# Substitutions in a minibinder against a Myxococcia TfoX domain protein

The starting design is a 94-residue, four-helix minibinder modelled against a TfoX N-terminal domain-containing protein from Myxococcia.

Target sequence: MKKPDAATVAWYDDSVPVDPRASKGQMFGHPCAFVNGNMFFGTFENTLVARVGPQRAVALAAGGQVVVFEPMAGRAWKDYVQIAAGKLENAEIKHLAREALDNTAKCQQRKRKPRLQKNSQTAARSVSAYSDSLLAPSG

Starting design: MSLKEQFEKAFNDFVKNGDSIEEFDEKAFKIEKEALAKIKDPELKNEMENAVNKMDMLMVKVLSKGLPSAKEVATYFNLVEEAQEVAEEQEELN

This is the structural model for those sequences.
């Protein structure tokens, strides 16, 4: 998985909706946008992705200009489409990004409580086991 | 066995018992599908999907380079804890 190039980041920045509900973040080095903690629009390598819902994603993919997002073979994110450069006009991408915002905003109706930092104990245990396996003799 | 314990067991099979990182990923995907199937509440289902999708994306990165970094293992198991919390909330609704 490669990082998005500067052209893709600029393309994303130009396309992401300006809306008080939207916040910017990253998914493992890929710029993306969230509403109510849910990703709705972002980058994956040198493409854009948009969470439009499963029926809309199938309909758009049938048109032949975009595909259902499949970050790993056999593991489609059925709610998402993936958009390669040059497949859609800028106005179409901006409309799709706004549609994704509106769709994803409807999927969450309540706020969760803030998470406690107790997750670090599980992570620390697994990191320790992994680190030990790298240093231990085989067998 | 709790959801967290299932992921930890699969990870120990990788770190201690000779499984490849790809075999871990296969086991983890099965655990993810089973976890999602148990979620009935629409908001909890969305939260579980978010956590699982982040785990999948992290594994795309790991598999492309072959082995996780220590930071990636930590990030992965923080996501496992998020998934565990969602599963516990669903159990309280049942």
């Amino acid at each position: 998985m490669k990082k998005p190039d500067a052209a893709t980041v600029a393309w994303y920045d130009d396309s992401v909706p300006v809306d008080p509900r939207a916040s910017k973040g990253q998914m493992f080095g890929h710029p993306c946008a969230f509403v109510n903690g849910n990703m709705f629009f972002g980058t994956f390598e040198n493409t854009l992705v948009a969470r439009v819902g499963p029926q809309r994603a199938v309909a758009l993919a049938a048109g032949g200009q975009v595909v259902v997002f499949e970050p790993m073979a056999g593991r489609a994110w059925k709610d998402y489409v993936q958009i390669a450069a040059g497949k859609l006009e800028n106005a179409e991408i901006k409309h799709l990004a706004r549609e994704a915002l509106d769709n994803t905003a409807k999927c969450q109706q309540r706020k969760r409580k803030p998470r406690l930092q107790k997750n670090s104990q599980t992570a620390a245990r697994s990191v320790s086991a992994y680190s030990d396996s790298l240093l231990a003799p085989s067998g | 066995m709790s959801l967290k314990e299932q992921f930890e067991k699969a990870f120990n099979d990788f770190v201690k018992n000779g499984d490849s990182i790809e075999e871990f990923d296969e086991k983890a995907f099965k655990i993810e599908k089973e976890a999602l199937a148990k979620i009935k509440d629409p908001e909890l289902k969305n939260e579980m999907e978010n956590a699982v999708n982040k785990m999948d994306m992290l594994m795309v990165k790991v598999l492309s380079k072959g082995l996780p970094s220590a930071k990636e293992v930590a990030t992965y198991f923080n996501l496992v804890e998020e998934a565990q919390e969602v599963a516990e909330e669903q159990e309280e609704l049942n």

Binder helix 3 lies across the target's Met1, Met27, Phe28, Met72 and Trp77, with Met57 at its center. Helices 1 and 4 meet the target helix carrying Ser126, Val127 and Tyr130, while acidic binder residues pair with surrounding target arginines.

All structures and outcomes here come from prediction rather than experiment. Each candidate is compared with the baseline, the best design up to that point.

## 1. V60F and V73W

With V60F and V73W, predicted binding is reduced. Phe60 in helix 3 keeps valine's contacts with target Met1 and Met72 and adds Phe44. In helix 4, Trp73 loses the packing that valine makes against target Ser126, Val127 and Tyr130, and binder Pro68 loses its backbone hydrogen bond to Tyr130. Tryptophan may fit this site poorly, although neither substitution is tested alone.

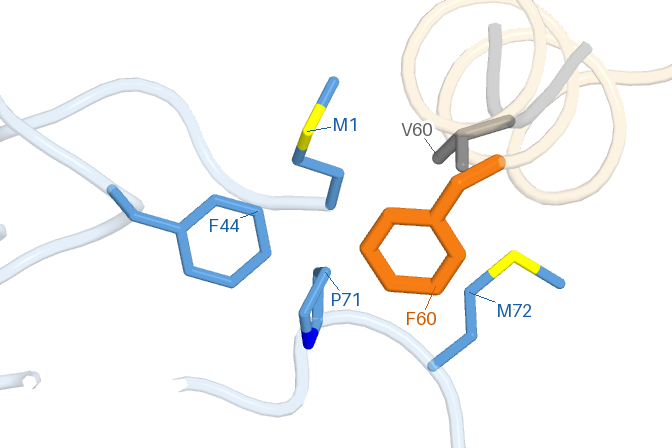
V60F near target Met1, Phe44, Pro71 and Met72, with the old side chain gray, the new one orange and target residues blue. Here and below, any dashes link polar atoms that lie close in one sampled model; some don't hold up in repeat predictions, and the text doesn't count them.

## 2. N53H and T75A

N53H with T75A leaves predicted binding essentially unchanged. His53 in helix 3 retains the contact with target Trp77 and reaches Tyr80, while Ala75 in helix 4 gives up threonine's contact with target Phe28. The effects may be minor or may cancel, and the baseline stays.

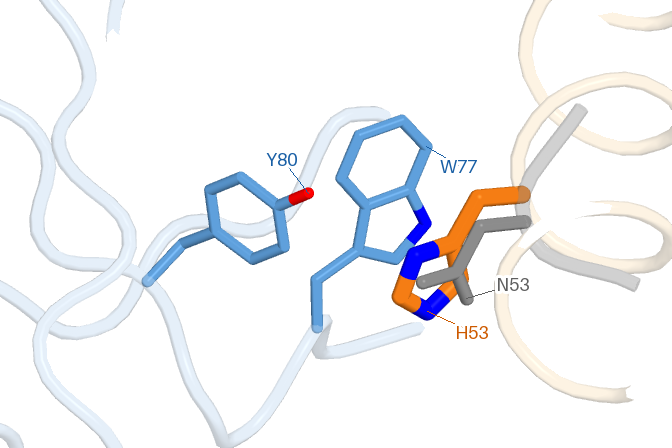
N53H beside target Trp77 and Tyr80.

## 3. F11N and N78Y

F11N and N78Y bring a large predicted loss, with no reliable bound structure. In the baseline, Phe11 in helix 1 rests against target Ser126 and Tyr130, a surface that small, polar asparagine probably cannot cover. Asn78 in helix 4 only grazes the same target helix, where tyrosine could cause crowding.

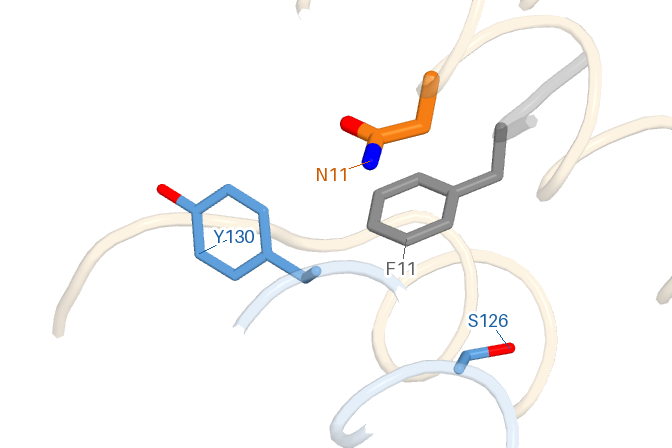
F11N laid onto the baseline pose, with target Ser126 and Tyr130.

## 4. E26I and V73T

The modelled interface deteriorates with E26I and V73T. Position 26 in helix 2 makes no lasting target contact as either residue. Thr73 loses valine's packing on the target helix, and binder Phe14 loses contact with target Tyr130. Since threonine resembles valine in size, its hydroxyl may be unwelcome in this nonpolar spot.

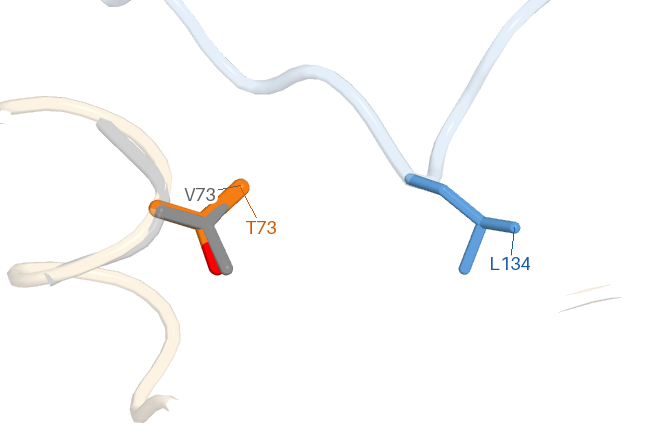
V73T near target Leu134, with the old binder laid onto the new pose.

## 5. D41I, E47L and P68K

D41I, E47L and P68K give a much poorer predicted binder that cannot be placed with confidence. Leucine cannot form the salt bridge between Glu47 in helix 3 and target Arg112. Lysine replaces the loop proline that packs against target Tyr130, whereas loop residue Asp41 only brushes target Arg110. Either of the two more substantial contacts could matter.

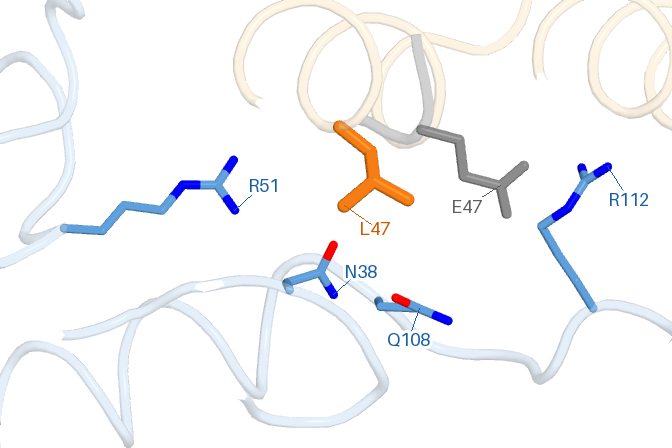
E47L laid onto the baseline pose, with target Asn38, Arg51, Gln108 and Arg112.

## 6. K4L and N53I

Predicted affinity is lower with K4L and N53I. Leu4 in helix 1 touches target Thr122 as lysine does, and Ile53 contacts target Trp77 and Tyr80. Elsewhere, binder Met57 loses Trp77, and binder Phe77 and Glu81 lose their contacts with Thr122. The new nonpolar side chains may disturb neighboring packing.

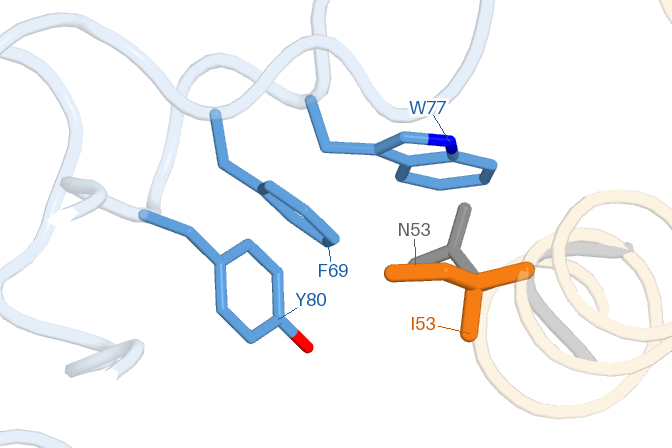
N53I among target Phe69, Trp77 and Tyr80.

## 7. E81K and E85N

E81K and E85N, both in helix 4, make no appreciable difference to predicted binding. Position 81 loses its packing on target Asn119 and its hydrogen bond to Thr122, and position 85 loses a salt bridge to target Arg115. Binder Glu92 pairs with Arg115 instead, which may compensate. The baseline is retained.

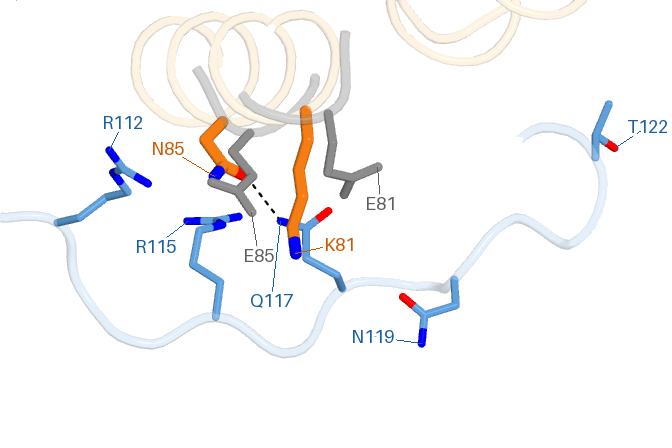
E85N and E81K near target Arg112, Arg115, Gln117, Asn119 and Thr122.

## 8. E47A, L58Y and A70L

E47A, L58Y and A70L sharply reduce predicted binding. Tyr58 in helix 3 keeps leucine's contact with target Phe28, and Leu70 in helix 4 packs against target Val127, Tyr130 and Ser131, where alanine hardly reaches. Ala47, however, has no salt bridge to target Arg112. Losing that charge pair may outweigh the added packing, though the bulkier residues could also contribute.

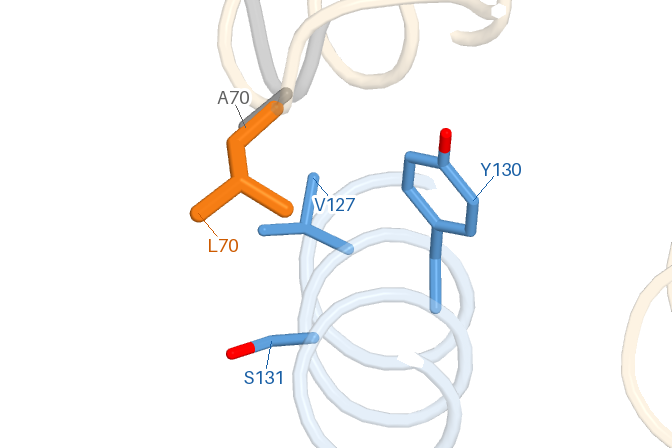
A70L against target Val127, Tyr130 and Ser131.

## 9. F29V, E47D and P68A

With F29V, E47D and P68A, predicted affinity is far lower and no dependable complex emerges. All three shrink a contacting residue: Phe29 in helix 2 lies against target Arg75, Glu47 pairs with Arg112, and Pro68 meets Tyr130. Aspartate keeps the charge but may lack the reach, although its effect cannot be separated from the others.

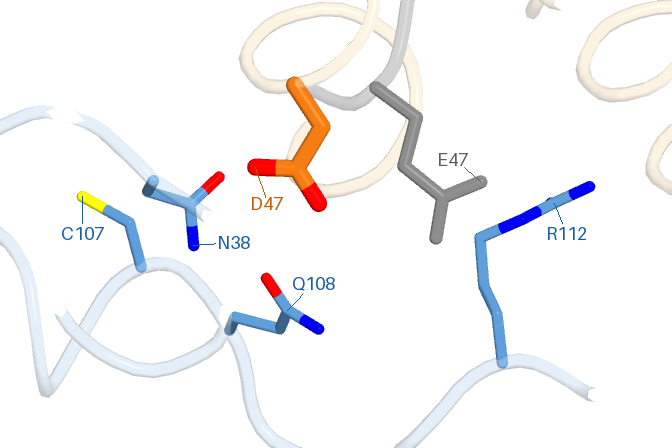
E47D laid onto the baseline pose, with target Asn38, Cys107, Gln108 and Arg112.

## 10. F29Y and M55F

With F29Y and M55F, predicted binding is improved, and this candidate becomes the baseline. Tyr29 packs against target Arg75 as phenylalanine does, consistent with an aromatic ring suiting the flat guanidinium group. Position 55 in helix 3 has no persistent target contact before or after. The contacts alone do not explain the gain.

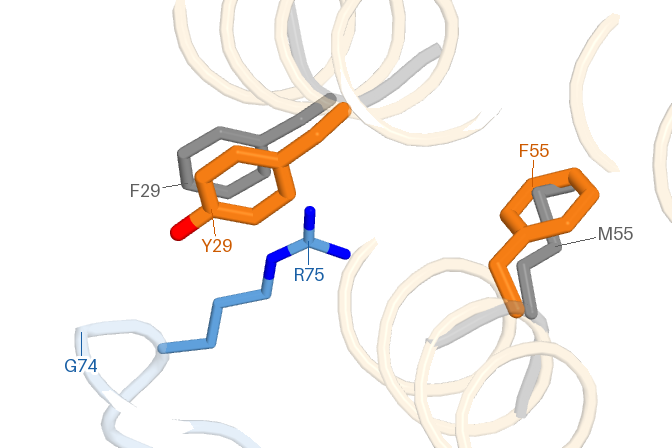
F29Y and M55F, with target Gly74 and Arg75.

## 11. F77L, E85Q and V86R

F77L, E85Q and V86R cause a steep predicted loss, leaving the binding mode uncertain. All lie in helix 4. Binder Phe77 covers target Thr122, Ala123 and Ser126, which leucine may do less well. Glu85 and Val86 only skim target Arg112 in this baseline, but their replacements make the binder more positive beside an arginine-rich surface.

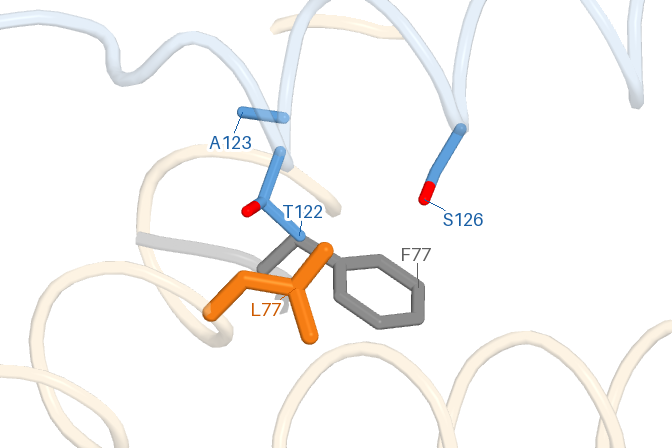
F77L laid onto the baseline pose, with target Thr122, Ala123 and Ser126.

## 12. D25W, P68W and N78H

D25W, P68W and N78H yield a far poorer predicted binder with no trustworthy placement. Trp25 in helix 2 cannot keep aspartate's salt bridge to target Arg75, and Trp68 puts a bulky, less constrained residue where proline meets target Tyr130. Asn78 makes only marginal contact with target Ser120 and Ala123, so the tryptophans seem the likelier causes.

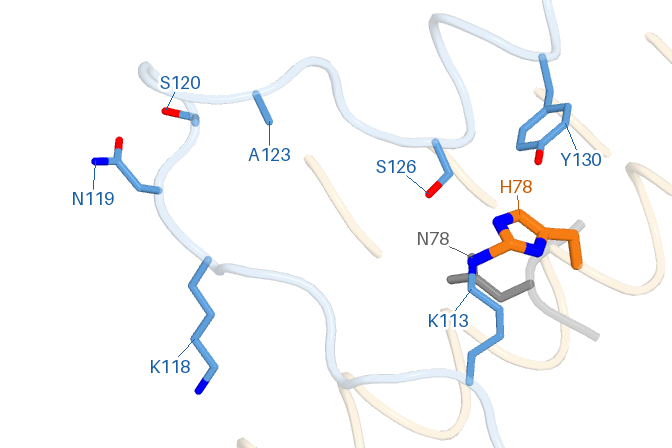
N78H with target Lys113, Lys118, Asn119, Ser120, Ala123, Ser126 and Tyr130.

## 13. K54L and M57E

The modelled interface deteriorates severely with K54L and M57E, and no convincing pose remains. In baseline helix 3, Lys54 lies along target Met27 and Phe28, while Met57 packs among Met27, Phe28, Phe44 and Trp77. Burying glutamate in that hydrophobic cluster is probably costly, though a contribution from Leu54 is not excluded.

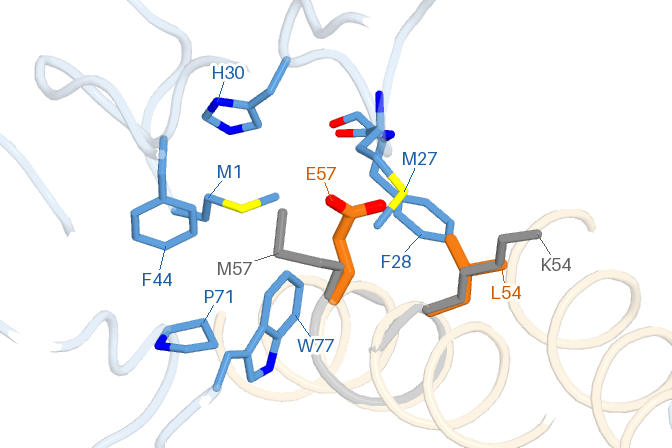
M57E and K54L laid onto the baseline pose, with target Met1, Met27, Phe28, His30, Phe44, Pro71 and Trp77.

## 14. K4E, T75D and E81D

K4E, T75D and E81D produce a predicted gain and are carried forward as the new baseline. Glu4 trades lysine's contact with target Thr122 for a salt bridge to Arg115. Asp75 packs against target Phe28, which threonine scarcely touches in the preceding baseline, and Asp81 contacts target Asn119 in place of a hydrogen bond to Thr122. Added negative charge plausibly complements the basic target, but no single substitution can be credited.

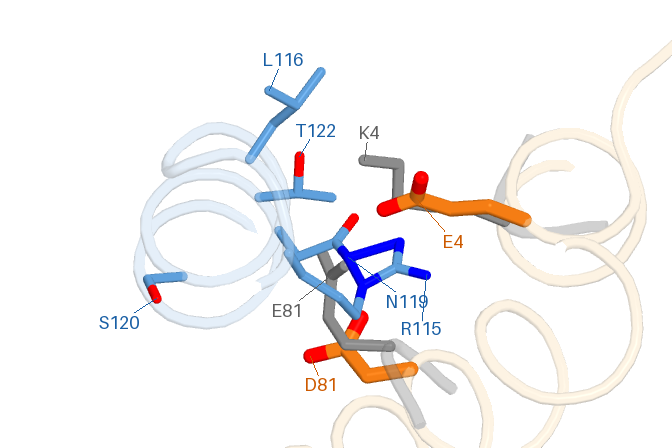
E81D and K4E near target Arg115, Leu116, Asn119, Ser120 and Thr122.

## 15. E4I, A74K and D81E

E4I, A74K and D81E lower predicted affinity. Ile4 forfeits the salt bridge to target Arg115, and Lys74 in helix 4 adds positive charge while making little contact with target Ala123 and Val127. Glu81 restores the hydrogen bond to target Thr122, which appears insufficient to offset the poorer charge match.

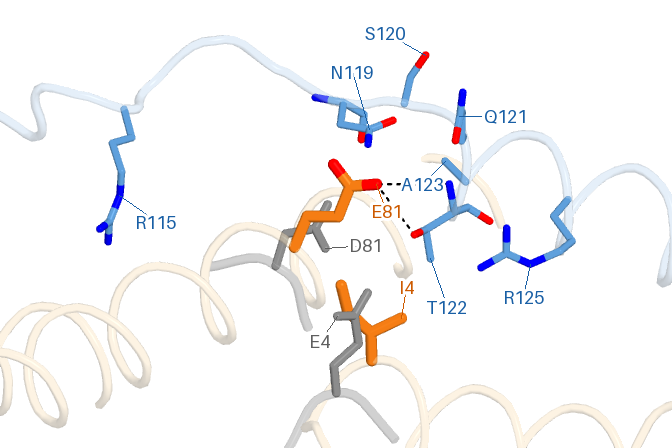
D81E and E4I with target Arg115, Asn119, Ser120, Gln121, Thr122, Ala123 and Arg125.

## 16. P68A and V73I

With P68A and V73I, predicted binding is greatly reduced and the binder shifts on the target. Neither new residue holds a steady contact, whereas Pro68 and Val73 both meet target Tyr130. Binder Phe11 also loses Tyr130, and the distant hydrogen bond from binder Asn46 to target Asn38 disappears. A close fit around Tyr130 may therefore help position the whole binder.

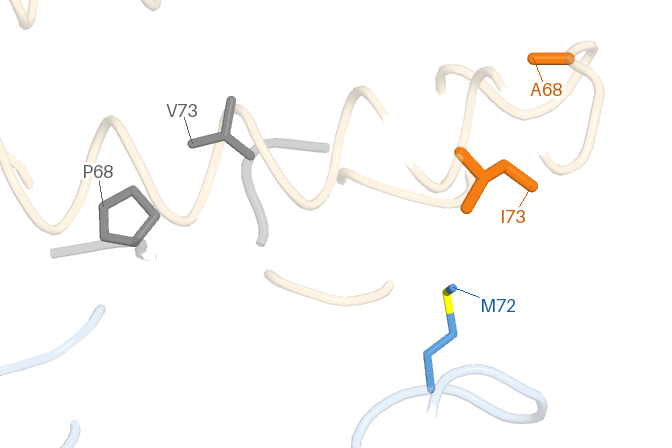
V73I and P68A with target Met72, the old binder laid onto the new pose.

## The best design and what the target favors

Candidate 14 is the best overall. It carries K4E, F29Y, M55F, T75D and E81D, has a confidently modelled interface, and is a much better predicted binder than the starting design.

Final design: MSLEEQFEKAFNDFVKNGDSIEEFDEKAYKIEKEALAKIKDPELKNEMENAVNKFDMLMVKVLSKGLPSAKEVADYFNLVDEAQEVAEEQEELN

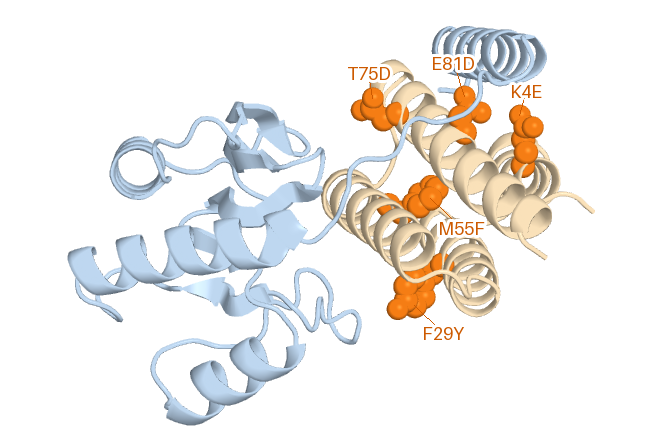
The final complex, with the target pale blue, the binder pale orange and side chains that differ from the start shown as orange spheres.

The predictions favor nonpolar contact at two sites. Binder Met57, flanked by Leu58 and Val60, covers the target cluster around Met27, Phe28 and Trp77. Binder Phe11, Pro68 and Val73 gather around target Tyr130, with binder Phe77 along the same target helix. Every candidate that replaces Pro68 or Val73 fares worse, although other substitutions always accompany those changes.

Around these sites, the predictions favor acidic binder residues facing target arginines: Glu47 at Arg110 and Arg112, Glu4 at Arg115, and Asp25 and Asp56 at Arg75, where an aromatic residue at binder position 29 also packs. Binder Asn46 and Asn50 keep their hydrogen bonds to target Asn38, while positions 53, 75, 81 and 85 tolerate some variation.

The changes to avoid, as far as combined substitutions reveal, are a charge at binder position 57, smaller side chains at 11, 29 or 77, and replacement of Glu47, Pro68 or Val73. Extra hydrophobic contact alone does not ensure a predicted gain.